Editing a minibinder against a bacterial PepSY domain-containing protein

The starting design is a 68-residue helical minibinder that lays its opening loop along a strand of its target, a bacterial PepSY domain-containing protein, and rests its first and third helices on the neighbouring surface. All structures and binding effects described here are computed, not measured.

Target sequence: MKVNLRTGSRLALMLLAICASASARDLGQDEALHLRQKGIIAPLEHLLGPALARYPGARLLDAELEEHKDRPVRYIYEIELLTVDGVVRELELDANTGELLKDKEDD

Starting binder sequence: QKKMALSPDQRAFIKLMQAAQAGKTKAEKESLFRAALPKAAKEFGLSDDEIQFYKNFFYQYLLPEENQ

In the binder's opening loop, Lys2 and Met4 form backbone hydrogen bonds with target Glu67 and Leu65. Its first helix sets Phe13, Ile14 and Met17 against a patch formed by target Leu44, Leu48 and Leu60, while its third helix covers the target's Glu45 to Leu52 stretch with aromatic side chains.

Each variant is made from and compared with the working design, the best one so far. Residues belong to the binder unless marked as the target's.

Q: What does R11H, in the first helix, do?

A: Computed binding stays about level, and the edit is not kept. Arg11 only grazes target Gln29, and His11 finds no lasting partner, so this position probably contributes little to the interface.

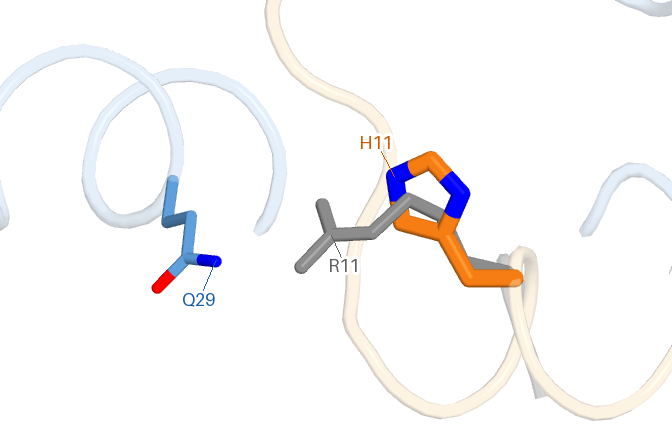
R11H beside target Gln29, with the old side chain in gray, the new one in orange and the target in blue. Dashes in these pictures mark polar contacts in a single prediction; some don't hold up in repeat predictions, and the text doesn't count them.

Q: What happens with K2R in the opening loop and E66P in the tail?

A: Computed binding goes up, and both edits enter the working design. Arg2 keeps the backbone hydrogen bond to target Glu67, lies against that residue and adds salt bridges to target Glu31 and Glu67. Arginine's broad charged tip suits such a pair of acids. Position 66 has no stable contact before or after, which makes K2R the likelier cause, though proline could matter by stiffening the tail.

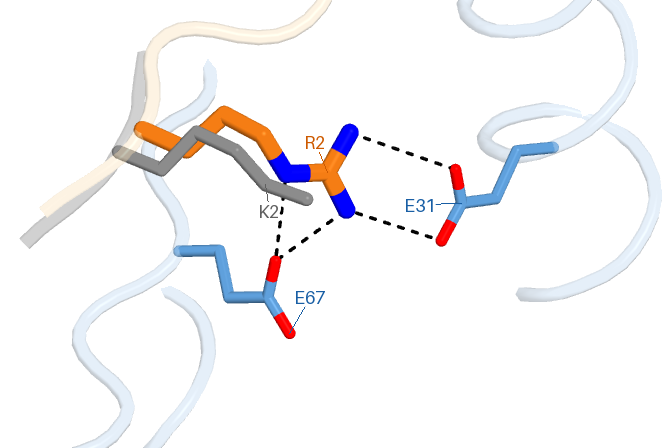
K2R with target Glu31 and Glu67.

Q: How does the design fare with F13M in the first helix and Y61F in the third?

A: The pair is predicted to impair binding and is dropped. Phe13 had rested on target Glu45 and Leu48, and Tyr61 on target Gly49. The variant cannot be placed reliably on the target, so its contacts are unknown. Trading a flat ring for flexible methionine may loosen the fit, but either edit could be responsible.

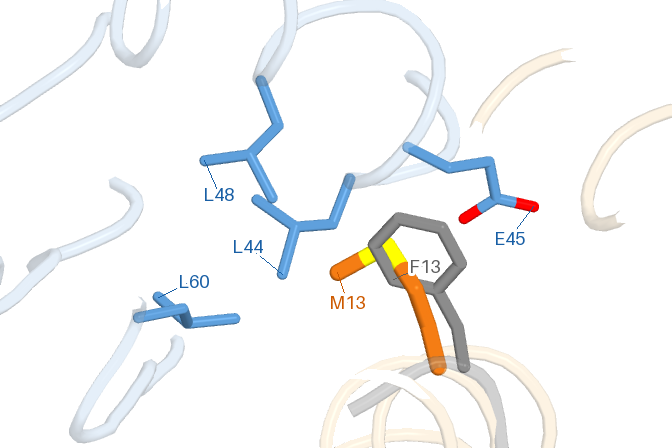
F13M among target Leu44, Glu45, Leu48 and Leu60.

Q: What comes of M4I, in the opening loop?

A: It is predicted to improve binding and is carried forward. Like methionine, Ile4 touches target Glu31, Leu65 and Tyr75 and pairs with the backbone of target Leu65, but it meets target Ala32 in place of Leu35. Isoleucine branches next to the backbone and favors extended conformations, which plausibly suits a segment running along a strand.

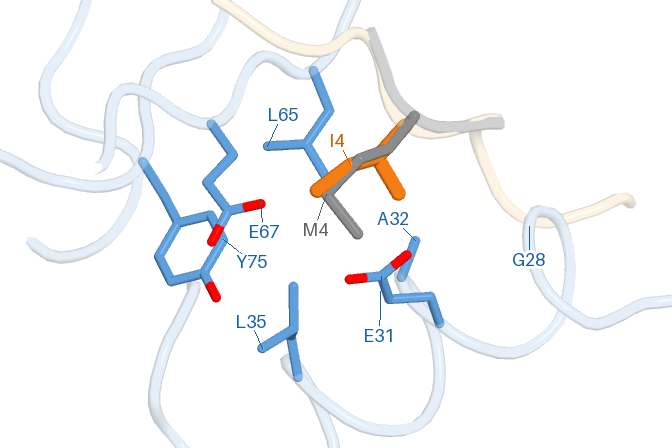
M4I surrounded by target Glu31, Ala32, Leu35, Leu65 and Tyr75.

Q: And Q1N with I4L, in the same loop?

A: Computed binding goes down, so Gln1 and Ile4 stay. Leu4 retains the backbone pairing but loses the packing against target Ala32 and Tyr75. Asn1 gains a hydrogen bond to target His68, and Ala5 settles against target Gly28, yet these gains do not rescue the variant. The likely lesson is that shape matters at position 4, since leucine and isoleucine are equal in size.

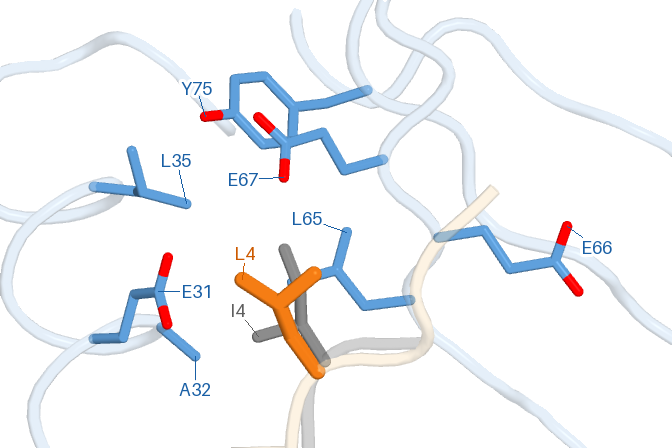
I4L with target Glu31, Ala32, Leu65 and Tyr75.

Q: What is the effect of Y54F, in the third helix?

A: Removing the hydroxyl is predicted to be helpful, and Phe54 joins the working design. Tyr54 hydrogen-bonds to target Glu45 in the starting model, but by this stage hardly reaches it, whereas Phe54 sits against it. Elsewhere, Met17 gains packing with target Leu48 and Leu60, and Gln18 loses its bond to the backbone of target Leu60. The smaller ring may let the helices seat more closely.

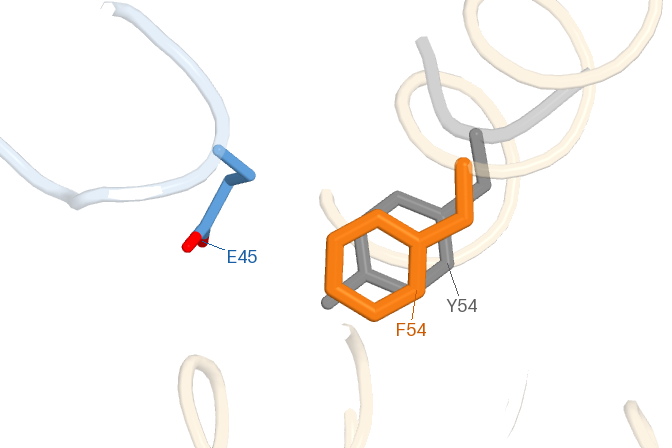
Y54F next to target Glu45.

Q: What about A5P in the opening loop, D9S in the first helix and E65Q in the tail?

A: Together they are predicted to be harmful, and none is kept. Asp9 forms a salt bridge with target Arg36, which neutral Ser9 merely brushes. Position 5 stays at the fringe of the interface and position 65 makes no lasting contact, so the lost charge pair is the leading suspect.

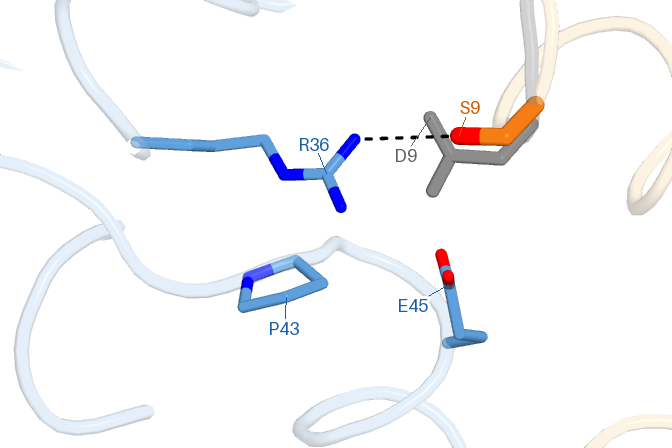
D9S near target Arg36, Pro43 and Glu45.

Q: What follows from A5L, L6I and D9F, where the opening loop leads into the first helix?

A: Computed binding goes down sharply, leaving the working design unchanged. Leu5 reaches target Gln29, and Ile6 is only loosely engaged, as Leu6 was. Phe9 lies against target Glu45 but gives up the salt bridge to target Arg36. Gln10 also switches its hydrogen bond from target Tyr77 to Glu45, and Phe54 loses its packing, although Gln18 regains its bond to target Leu60. A bulky ring may disturb this charged area, but the edits cannot be separated.

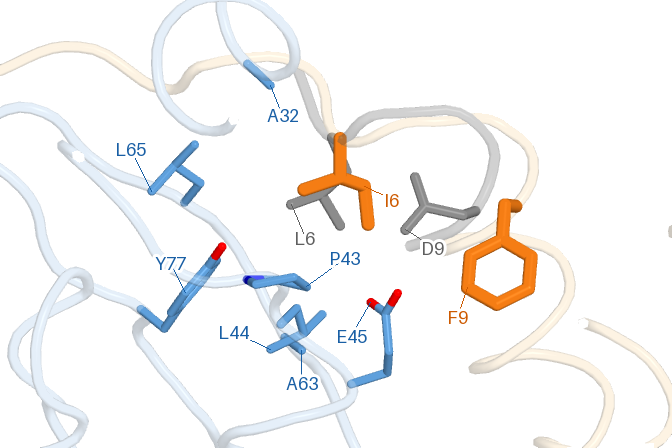
L6I and D9F with target Leu44, Glu45, Ala63, Leu65 and Tyr77.

Q: How do L6Y in the opening loop and Q10W and Q18F in the first helix turn out?

A: They are predicted to impair binding severely and are discarded. No trustworthy model of the bound variant emerges, so only the old contacts offer clues. Gln10 hydrogen-bonds to target Tyr77, and Gln18 to the backbone of target Leu61. Phenylalanine's side chain cannot replace the latter bond, and large rings at positions 6 and 10 may crowd the interface.

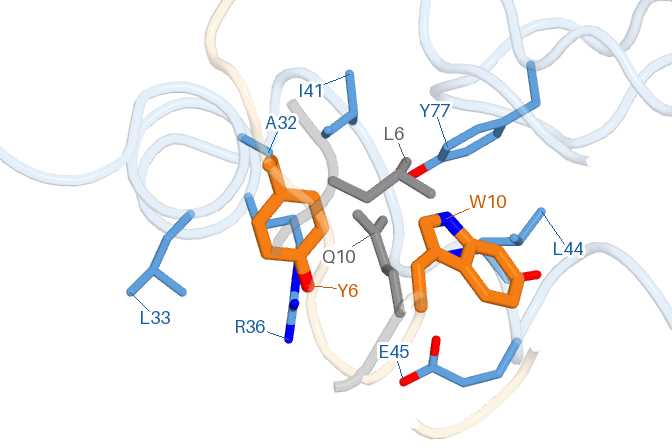
Q10W and L6Y, overlaid on the earlier design's pose, near target Ala32, Arg36, Leu44 and Tyr77.

Q: What do Q1P and E65Q, at opposite ends of the chain, do together?

A: They are predicted to be harmless but bring no clear gain, and the working design stands. Pro1 leans on target His68 as Gln1 does, and neither residue at position 65 holds a contact in these models.

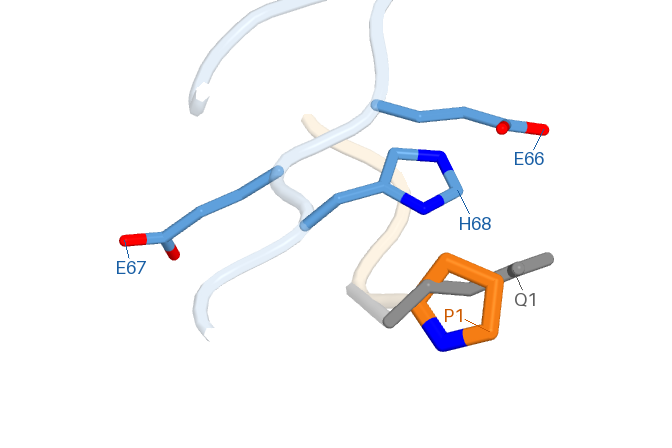
Q1P beside target Glu66, Glu67 and His68.

Q: What does D9S do alone?

A: Computed binding goes down, and Asp9 remains. Serine removes a possible repulsion from nearby target Glu45, but it also gives up the salt bridge to target Arg36. With the edit isolated, it is reasonable to infer that the attraction is worth more than the repulsion costs.

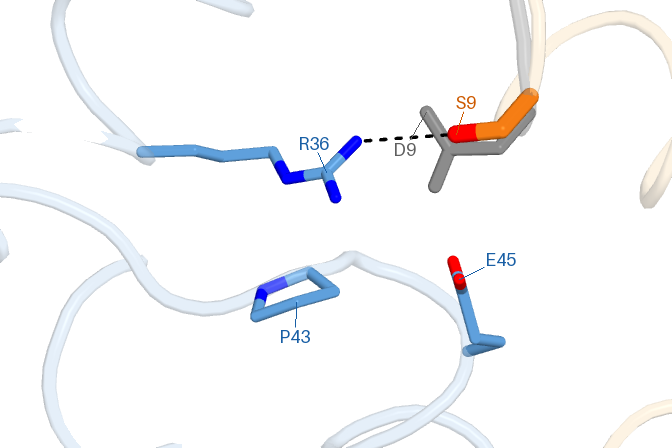
D9S with target Arg36, Pro43 and Glu45.

Q: How about R2K in the opening loop with Q21D in the first helix?

A: This variant is predicted to impair binding and is set aside. Lys2 keeps the salt bridge to target Glu31 and the backbone pairing, but loses the bridge to target Glu67. Asp21 still touches target Arg59, yet lacks Gln21's hydrogen bonds to the backbone of target Ala58 and Leu60. Aspartate is shorter and has no amide to donate a hydrogen bond. Both losses may contribute.

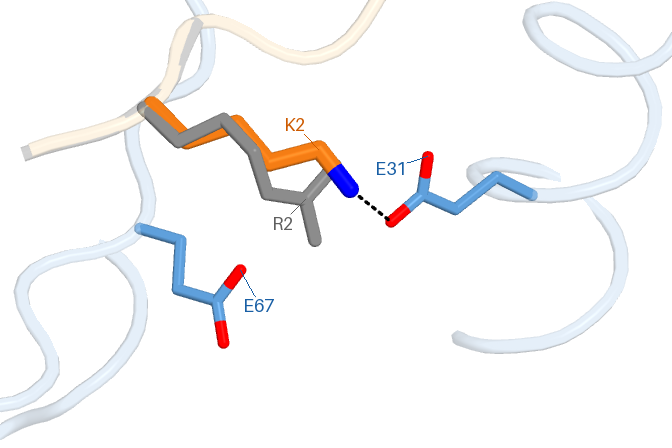
R2K with target Glu31 and Glu67.

Q: What results from Q1P and A5P in the opening loop plus Q10S in the first helix?

A: Computed binding goes up, and all three edits are adopted. Ser10 stays against target Leu44 and exchanges glutamine's hydrogen bond to target Tyr77 for bonds to target Glu45 and the Leu44 backbone. Leu6 now packs against target Tyr77, while Met17 slips off target Leu48. Pro1 keeps the contact with target His68, and Pro5 remains peripheral. A small polar residue seems to fit position 10, though the prolines may also help by restraining the loop.

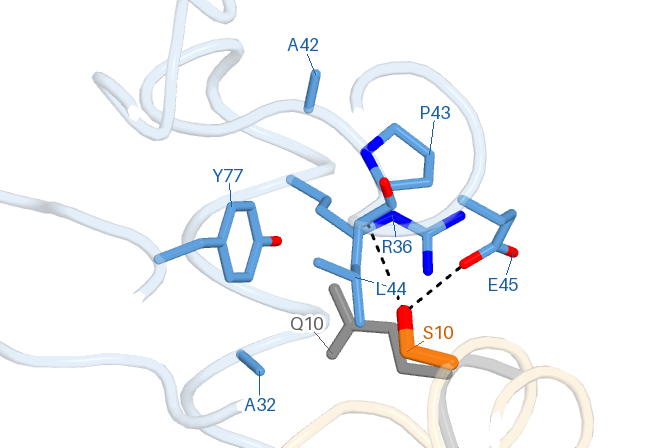
Q10S among target Arg36, Leu44, Glu45 and Tyr77.

Q: What does I14L, in the first helix, change?

A: Computed binding hardly moves, and Ile14 is retained. Isoleucine touches target Leu44 and Ala63, whereas leucine turns to target Leu60, which Gln21 now also presses against. One hydrophobic contact apparently substitutes for another on this broad patch.

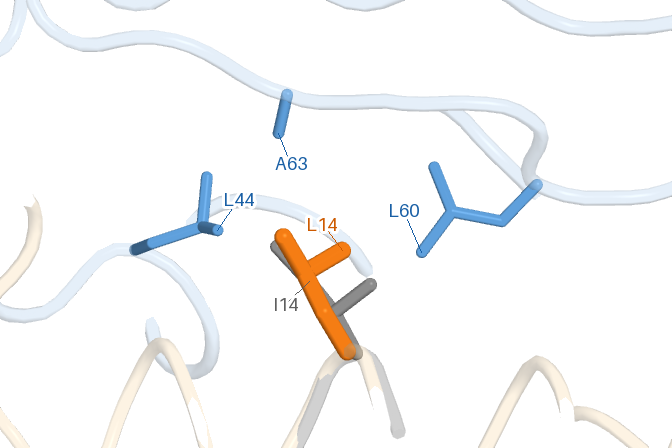
I14L with target Leu44, Leu60 and Ala63.

Q: And A22L, farther along that helix?

A: The edit is predicted to be neutral and is not taken up. Ala22 just skims target Arg59, and Leu22 makes no persistent contact, so the added bulk seems to find nothing to hold.

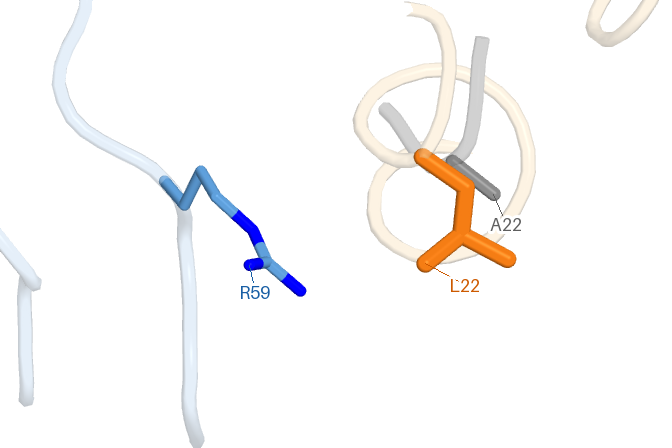
A22L near target Arg59.

Q: What happens with K3E in the opening loop and F53I and F57Y in the third helix?

A: The combination is predicted to be very harmful and is rejected. Lys3's salt bridge to target Glu64 gives way to neighbouring negative charges. Ile53 loses most of Phe53's contact with target Glu45 and His46. Tyr57 leaves target Leu48, Gly49 and Leu52 for target Glu45 and His46, hydrogen-bonding to the latter's backbone. Repulsion and lost hydrophobic cover are both plausible causes, in unknown proportions.

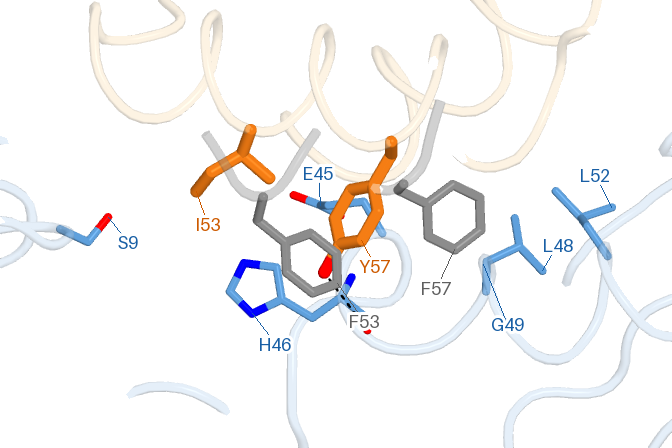
F57Y and F53I with target Glu45, His46, Leu48, Gly49 and Leu52.

Q: What comes of L16V in the first helix, K29R in the second and E65Q in the tail?

A: The set is predicted to improve binding and becomes part of the working design. Gln65 rests on target Gly57, where Glu65 had no regular partner. Gln18 recovers its bond to the backbone of target Leu60, while Ser10 loses its bond to that of target Leu44. Positions 16 and 29 make no stable target contact before or after, and E65Q appeared earlier in variants that gained nothing, so the contacts do not fully explain this result.

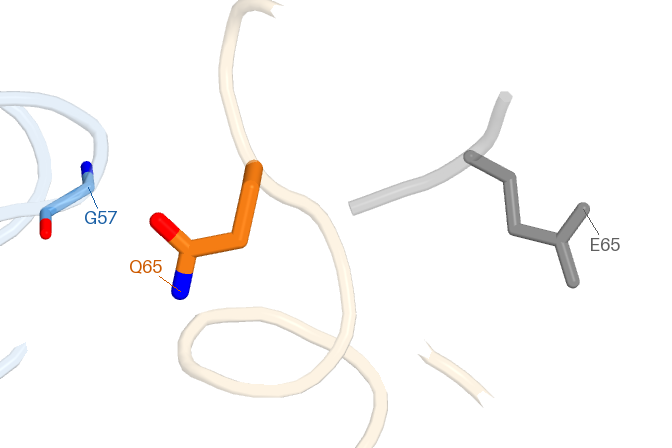
E65Q beside target Gly57, with the old binder overlaid on the new pose.

That variant is the best overall, with computed binding far above that of the start. It carries Q1P, K2R, M4I, A5P, Q10S, L16V, K29R, Y54F, E65Q and E66P.

Final binder sequence: PRKIPLSPDSRAFIKVMQAAQAGKTKAERESLFRAALPKAAKEFGLSDDEIQFFKNFFYQYLLPQPNQ

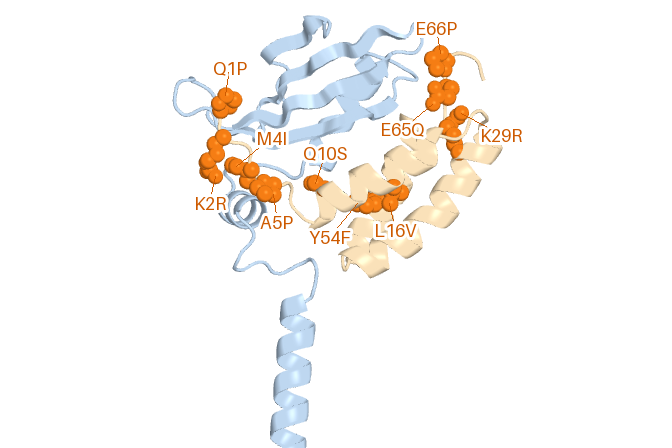
The whole final complex, with the target in pale blue, the binder in pale orange and side chains that differ from the start as orange spheres.

For this target, the predictions favor an opening loop that pairs with the backbone of target Leu65 and Glu67. They prefer arginine at position 2 for target Glu31 and Glu67, a positive charge at 3 for target Glu64, and isoleucine at 4. In the first helix they favor aspartate at 9 for target Arg36, a small polar residue at 10, phenylalanine at 13, either isoleucine or leucine at 14, and glutamines at 18 and 21 to bond with the target's backbone. In the third helix, phenylalanines at 53, 54 and 57 suit the target surface from Glu45 to Leu52.

The preferences at positions 4, 9 and 54 and the tolerance at 14 rest on single edits, while the others are inferred from combinations. On that evidence, the predictions argue against removing the acid at 9, placing an acid at 3, filling polar positions 9, 10 and 18 with large rings, shortening Gln21 to aspartate, or replacing the phenylalanines that cover the target's helix.